Shaping a nanobody against an archaeal peroxiredoxin

A phenylalanine at the end of a helix is the landmark of this site on a peroxiredoxin from Candidatus Bathyarchaeota. Around it lie leucines, an isoleucine and small polar residues, facing a 120-residue nanobody. All structures and outcomes here come from a prediction model, and real binding may differ.

Target sequence: MGKKAFIINTASYERVAYALSIAATSAILGEKVSVLFGYGGILRLKKGYVDKIGEETDERLRKVLSGWVEKGGLLKISEIMRLIRSFGGKVYACPTAMALHDLTRDDLIDNVDDVRGLVSFLIEEAKDAVIIYV

Starting nanobody: QVQLVESGGGLVQPGGSLRLSCAASGFTFSESIMSWVRQAPGEGFEWVSSILPDGDVRDGDSAKGRFTTSRDDAKNTLYLQMSNLQPEDTGVYYCATVWYSGDIPVRMSWGQGTQVTVSS

The two are predicted to dock like this:
């Protein structure tokens, strides 16, 4: 049984959404999946921002992505995270990233399993895992 | 319009057996990956098994050696045969499926769950 650890440091909608789709599919197929949101990626855990498609996302893709999501042709990032967690995957917030963006736990969505530093994540969640950095 | 309805749960003694069923409608069952997921009281979800359209089964640690996952595409039904049940198997068992457009998940459906309780 495989193990994947995702480290997401970008807030770019399409890059985050695809990385999370890999995570979700891996979980559905029986792999142990952990996701750590660091640096800019923490914005995808921020209340009110999770599914926003704005300036963090490539200008050429904003309208296309918004259109597909609105029509139900693509899952929202929040929906993909719920899918990951429904299949036993874990979602973590990096405390350094929270500090860089002046975020407290109350600023984050409820669907975050824990606040987890990079050292702890590498020792526990990423041990013997395929690491995917985004 | 998609429906997933789990059944077959109940109260059993340790060492006992149960057969769970999931009746599916509203989609092309034979082309879908079907999964069992469970949730013990006060805990997160635990993946139990997945079965691919070709019949290939992926079993989680909790299922190995004790649970058998199968599908009947003619009846649009997913099964979980559980044996040698122990108290730690207590929880709500959910039938789930995820649809893909090419390589991207685009929809998820989840049943209401069926309660399995193992106690002496």
């Amino acid at each position: 049984m495989g193990k994947k650890a995702f480290i997401i440091n970008t807030a770019s909608y399409e890059r985050v959404a695809y990385a999370l789709s890999i995570a979700a599919t891996s979980a559905i197929l029986g792999e142990k999946v952990s996701v750590l949101f660091g640096y800019g990626g923490i914005l995808r855990l921020k209340k009110g921002y999770v599914d926003k498609i704005g300036e963090e996302t490539d200008e050429r893709l904003r309208k296309v992505l918004s259109g597909w999501v609105e029509k139900g042709g693509l899952l929202k990032i929040s929906e993909i995270m719920r899918l990951i967690r429904s299949f036993g995957g874990k979602v973590y917030a990096c405390p350094t990233a929270m500090a860089l963006h002046d975020l407290t736990r109350d600023d984050l969505i409820d669907n975050v399993d824990d606040v987890r530093g990079l050292v702890s994540f590498l020792i526990e969640e990423a041990k013997d895992a395929v690491i995917i950095y985004v | 319009q998609v429906q997933l309805v789990e059944s077959g749960g109940g109260l059993v003694q340790p060492g006992g057996s149960l057969r769970l069923s999931c009746a599916a409608s509203g989609f092309t069952f034979s082309e879908s990956i079907m999964s069992w997921v469970r949730q013990a009281p006060g805990e997160g979800f635990e993946w139990v098994s997945s079965i691919l359209p070709d019949g290939d089964v992926r079993d989680g640690d909790s299922a190995k050696g004790r649970f058998t996952t199968s599908r009947d595409d003619a009846k649009n039904t997913l099964y979980l045969q559980m044996s040698n049940l122990q108290p730690e198997d207590t929880g709500v068992y959910y039938c789930a499926t995820v649809w893909y457009s090419g390589d991207i998940p685009v929809r998820m459906s989840w049943g209401q769950g069926t309660q399995v309780t193992v106690s002496s």

Numbering runs sequentially along each chain, without an antibody scheme. Every mutation is in the nanobody, and each variant is compared with the working design, the best so far. Initially, the target's landmark F87 meets the nanobody's S35, V37, W47, V98 and M108.

Suppose I becomes L at position 33, R becomes S at 58 and P becomes N at 105. The first two originals graze target L29, I33 also grazes I28, and the proline rests on target S21 and L83. What happens to binding? Predicted binding falls sharply, and no reliable complex forms. Losing the rigid proline may loosen CDR3, the third binding loop, though any of the three could contribute.

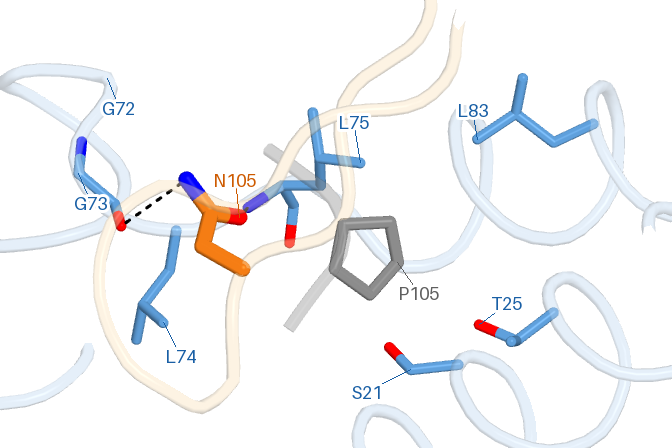
P to N at position 105 near target S21 and L83, with the old side chain gray, the new one orange and target residues blue. Each close-up shows one of several predicted models, with close polar atoms joined by dashes; the discussion ignores those that don't recur across predictions.

Would D to G at position 103 and M to G at 108 disrupt binding, given that the aspartate hydrogen-bonds to target Y18 and the methionine lies against L83 and F87? No, predicted binding improves, and this becomes the working design. G103 has no lasting contact and G108 only brushes target L83, but the nanobody's W110 now settles against that leucine. Removing side chains may make room for it, although the two mutations cannot be separated.

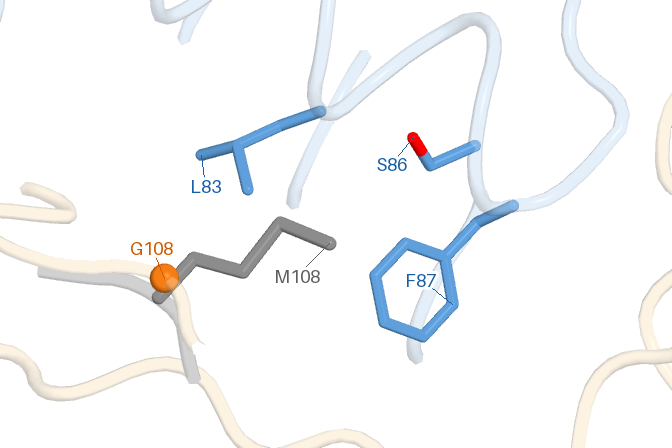
M to G at position 108, beside target L83, S86 and F87.

Is a variant with A to T at position 96, V to W at 98 and R to Y at 107 going to bind worse? The alanine touches target F87, the valine sits among I28, L83 and F87, and the arginine skims L75. The prediction is yes, far worse, with no dependable placement. Tryptophan plausibly overfills the valine's hydrophobic niche, but it is not tested alone.

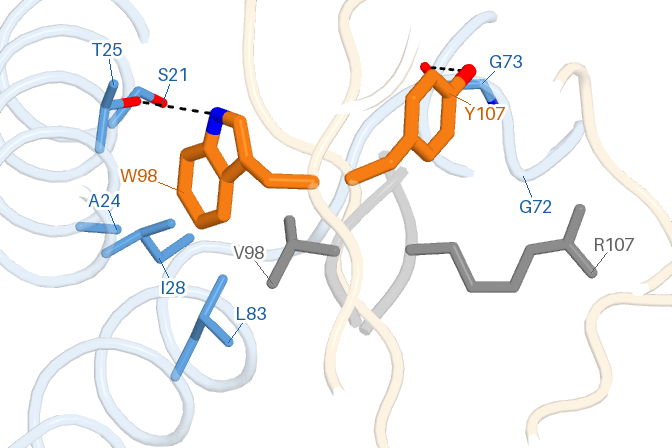
V to W at position 98 and R to Y at 107, with target I28, L83 and neighbors.

What is the likely effect of G to N at position 55, R to K at 107 and G to A at 108, where the originals respectively miss the target, skim its L75 and brush its L83? Likely no real change, so the working design stays. The replacements behave like their predecessors, while the nanobody's I104 trades target L74 for S21. These peripheral spots seem to accept modest changes.

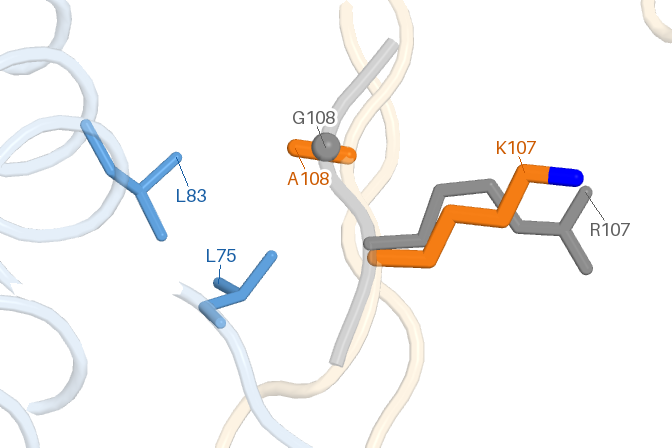
R to K at position 107 and G to A at 108, near target L75 and L83.

What is the verdict on I to F at position 33, R to M at 58 and P to Y at 105? Here I33 grazes target I28 and L29, R58 leans on M1, and P105 on S21. Strongly unfavorable: much weaker predicted binding, without a trustworthy pose. The aromatic rings may crowd the interface, or the loop may miss its proline.

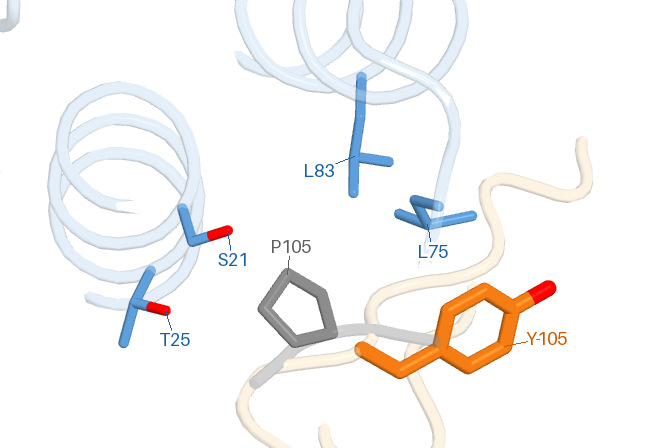
P to Y at position 105, among target S21, T25, L75 and L83.

Do R to W at position 58, I to V at 104 and P to D at 105 strengthen, weaken or preserve binding? The arginine contacts target M1, the isoleucine Y18 and L74, and the proline S21. They weaken it greatly, by this estimate, leaving the arrangement unresolved. Aspartate would bring a charge near the target's leucines, where shedding water is probably costly, though position 58 has again changed too.

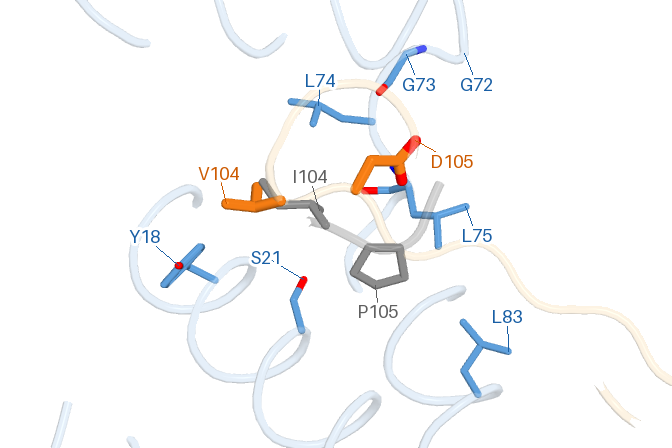
P to D at position 105 and I to V at 104, near target Y18, S21 and L74.

What happens with I to H at position 33, S to D at 50 and Y to M at 100? I33 lightly meets target I28 and L29, S50 hydrogen-bonds to the I28 backbone, and Y100 both rests on T25 and hydrogen-bonds to it. Computed binding drops steeply, and no convincing complex emerges. Methionine lacks tyrosine's hydroxyl, and aspartate cannot donate a hydrogen bond as serine does, so two polar links may be lost together.

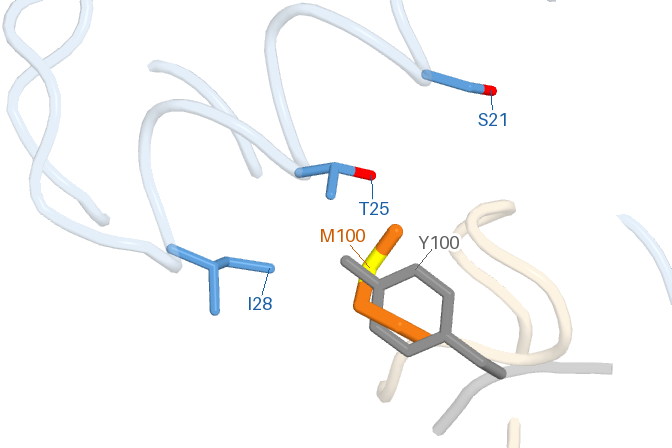
Y to M at position 100, facing target S21, T25 and I28.

Would E to K at position 31, S to R at 101 and G to F at 102, none of which starts in steady contact with the target, disrupt binding? No, modelled binding is enhanced, and all three enter the working design. The only new touch is a faint one between R101 and target W68, too little to explain the gain. Added positive charge or altered loop shape might matter.

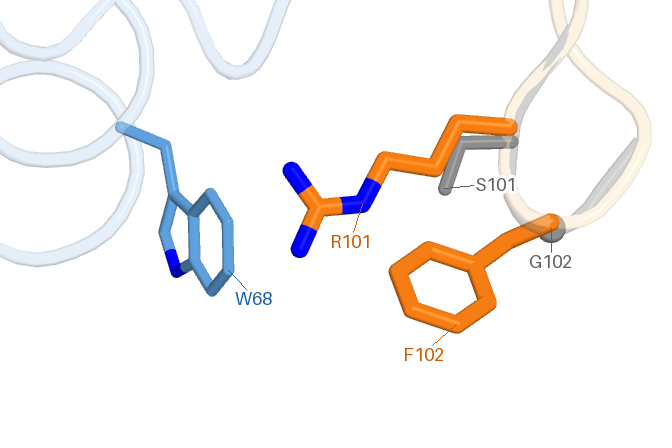
S to R at position 101 and G to F at 102, with target W68.

Will I to M at position 33 and V to Y at 106 make binding worse, when the isoleucine just reaches target I28 and L29 and the valine just reaches G73 and L75? Yes, it is predicted to be worse. M33 presses more firmly on the same pair, Y106 skims target G72 and L75, and the nanobody's F102 gains W68. Its P105 leaves target L83, but the contacts give no clear reason for the decline.

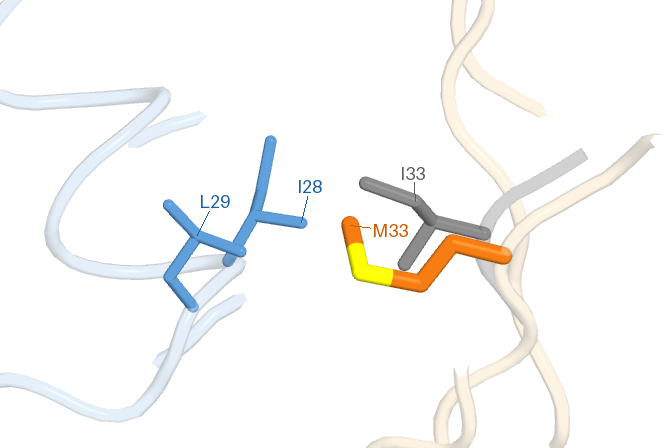
I to M at position 33, beside target I28 and L29.

What is the likely effect of P to I at position 105, currently against target S21 and L83, with R to K at 107, at the edge of L75? Likely a loss in binding. I105 touches target A24 instead of L83, and its backbone hydrogen-bonds to S21. Since the lysine appeared harmless earlier, the proline's loss is the likelier cause, perhaps because its ring holds the loop in shape.

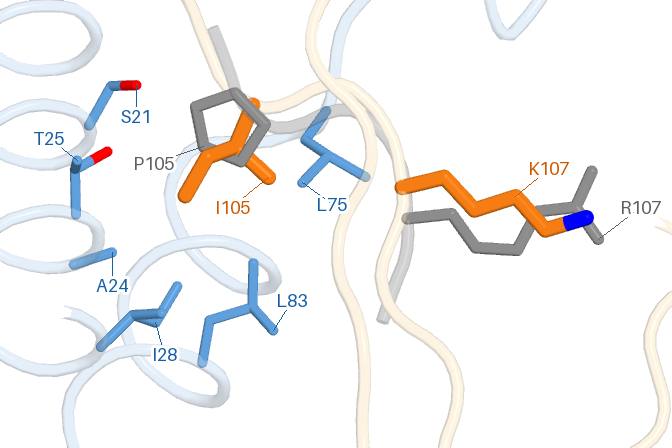
P to I at position 105 and R to K at 107, near target S21, A24 and L75.

What is the verdict on T to D at position 28, V to I at 98 and R to K at 107? The threonine has no steady partner, the valine nestles among target I28, L83 and F87, and the arginine skims L75. Indifferent: predicted binding hardly moves, and nothing is kept. I98 adds target A24 and the nanobody's I33 closes on I28, while P105 loses L83. The niche apparently has room for one more carbon.

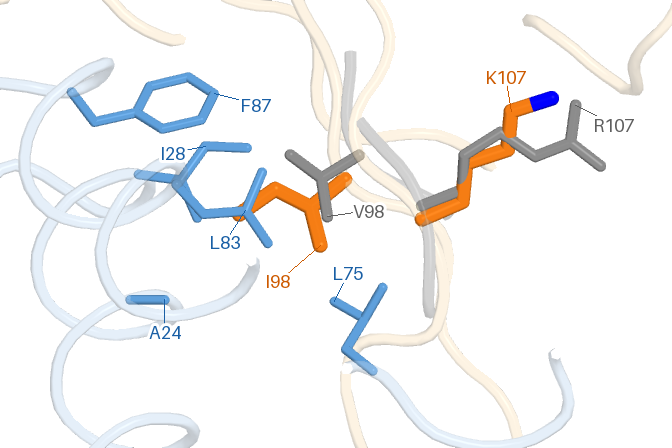
V to I at position 98 and R to K at 107, with target A24, I28, L75, L83 and F87.

Do S to G at position 35 and Y to K at 100 strengthen, weaken or preserve binding, given that the serine touches target F87 and the tyrosine holds T25? They weaken it severely, by this estimate, and no pose is credible. Glycine may leave a gap beside F87, and flexible, charged lysine is probably a poor substitute for a flat ring.

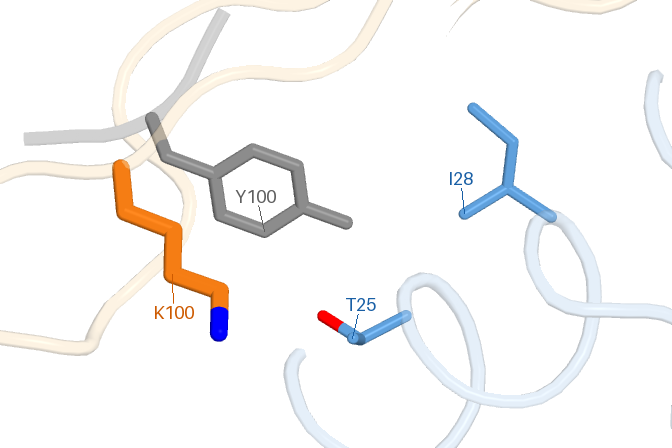
Y to K at position 100, near target T25 and I28.

What happens with I to L at position 33, V to Y at 98 and R to Y at 101? The originals respectively graze target I28 and L29, fill the I28, L83 and F87 niche, and brush W68. Predicted binding decreases greatly, although each replacement packs against those same partners. The nanobody's W47 gains contacts with target I28 and L29, but R58 loses its hydrogen bond to the L29 backbone, A96 leaves F87 and W110 leaves L83. A bulky ring at 98 may be wedging the surfaces out of register.

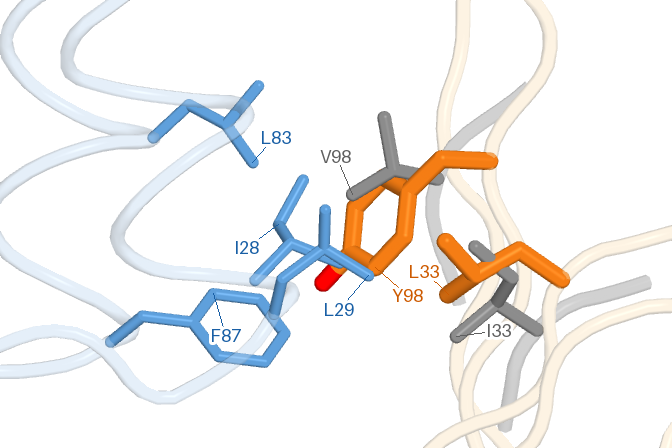
V to Y at position 98 and I to L at 33, against target I28, L29, L83 and F87.

Would Y to H at position 100, the partner of target T25, and R to W at 107, which skims L75, disrupt binding? Yes, predicted binding is badly disrupted, with no settled pose. Histidine may be too short to reproduce the tyrosine's hydrogen bond, though the large tryptophan could also interfere.

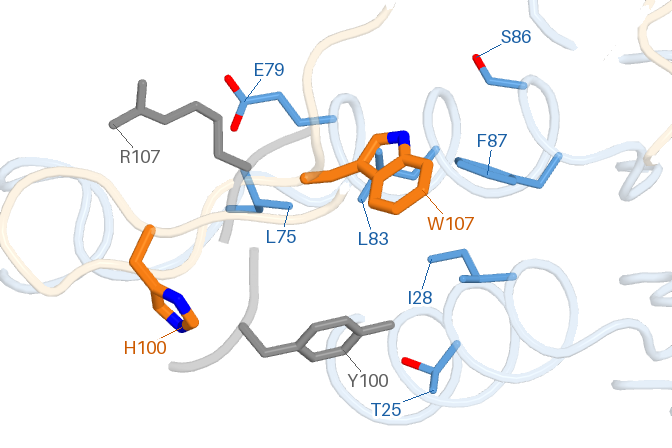
R to W at position 107 and Y to H at 100, overlaid on the earlier design's pose near target T25 and L75.

Will S to Y at position 35, D to W at 59 and P to S at 105 make binding worse? The serine meets target F87, the aspartate grazes M1, and the proline lies on S21 and L83. Yes, much worse in the model, which finds no reliable fit. Tyrosine may collide with F87, and the loop again lacks its proline.

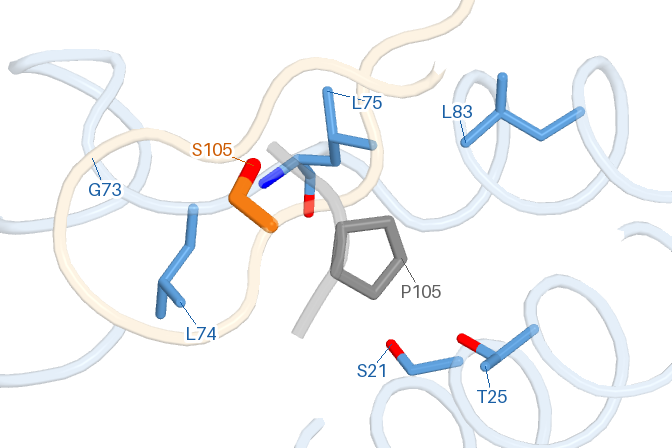
P to S at position 105, overlaid on the earlier design's pose beside target S21 and L83.

What is the likely effect of R to K at position 58, Y to G at 100 and I to V at 104, whose originals engage the target's L29 backbone, T25 and Y18 respectively? Likely a large loss, with the nanobody's placement uncertain. Glycine removes both ring and hydroxyl, which probably outweighs the two conservative mutations.

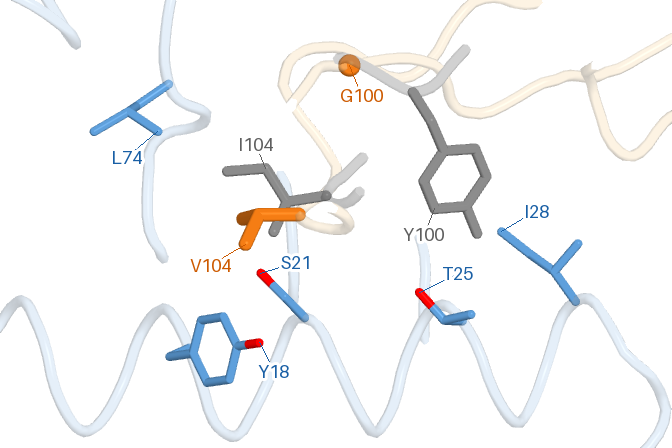
I to V at position 104 and Y to G at 100, near target Y18 and T25.

What is the verdict on S to G at position 50, which hydrogen-bonds to the target's I28 backbone, and V to M at 106, which skims G73 and L75? Indifferent: no real predicted change, so the working design stands. G50 loses contact and the nanobody's I104 leaves target Y18. However, M106 lies against target G73 and L74, Y100 reaches I28, and D61 forms a salt bridge with target K32. Gains and losses may cancel.

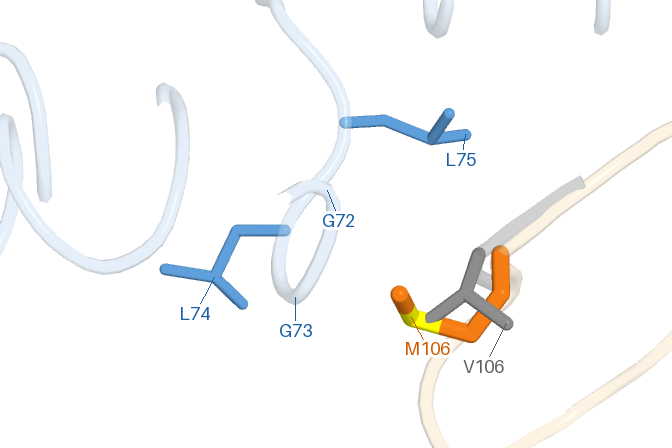
V to M at position 106, along target G72, G73, L74 and L75.

Do V to I at position 98, W to L at 99 and R to K at 107 strengthen, weaken or preserve binding? The valine occupies the target's I28, L83 and F87 niche, the tryptophan has no steady contact, and the arginine skims L75. They strengthen it, by this estimate, and are kept. I98 adds target A24, I33 tightens on I28 and L29, and L52 joins at L29, while I104 leaves Y18 and P105 leaves L83. The mutations at 98 and 107 were neutral alongside T to D at 28, so L99 may help indirectly, unless that aspartate masked a gain.

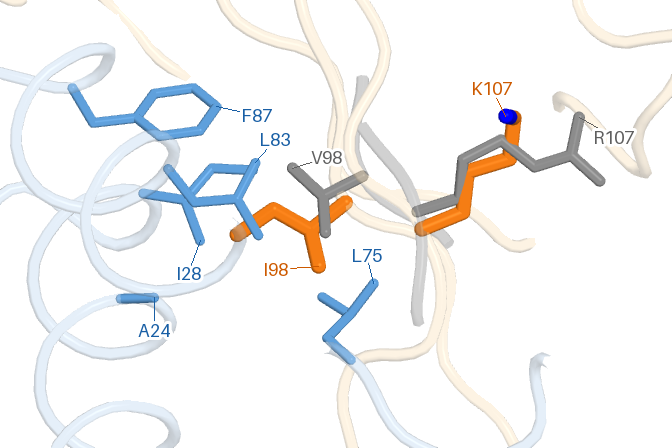
V to I at position 98 and R to K at 107, amid target A24, I28, L75, L83 and F87.

This variant is the best overall, predicted to bind far better than the start through a confidently modelled interface. It carries K31, I98, L99, R101, F102, G103, K107 and G108.

Final nanobody: QVQLVESGGGLVQPGGSLRLSCAASGFTFSKSIMSWVRQAPGEGFEWVSSILPDGDVRDGDSAKGRFTTSRDDAKNTLYLQMSNLQPEDTGVYYCATILYRFGIPVKGSWGQGTQVTVSS

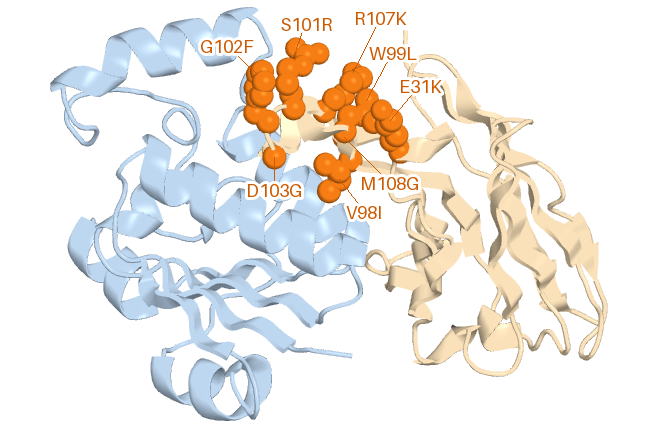
The final complex, with the target pale blue, the nanobody pale orange and side chains that differ from the start as orange spheres.

What does this target want from a binder? The predictions favor snug hydrophobic cover for its I28, L29, L83 and F87. On the nanobody, that means valine or isoleucine at 98, small S35 and A96 with V37 and W47 around target F87, I33 and L52 at target L29, and W110 on target L83. They also favor tyrosine at 100 for target T25 and proline at 105 against target S21. R58 supplies a hydrogen bond to the target backbone, while the one from S50 appears replaceable, and glycines suit 103 and 108.

The models disfavor aromatic bulk at 98 or 107 and every tested replacement of Y100, P105 or R58, although all of these came with other mutations. Extra contacts alone do not ensure better predicted binding.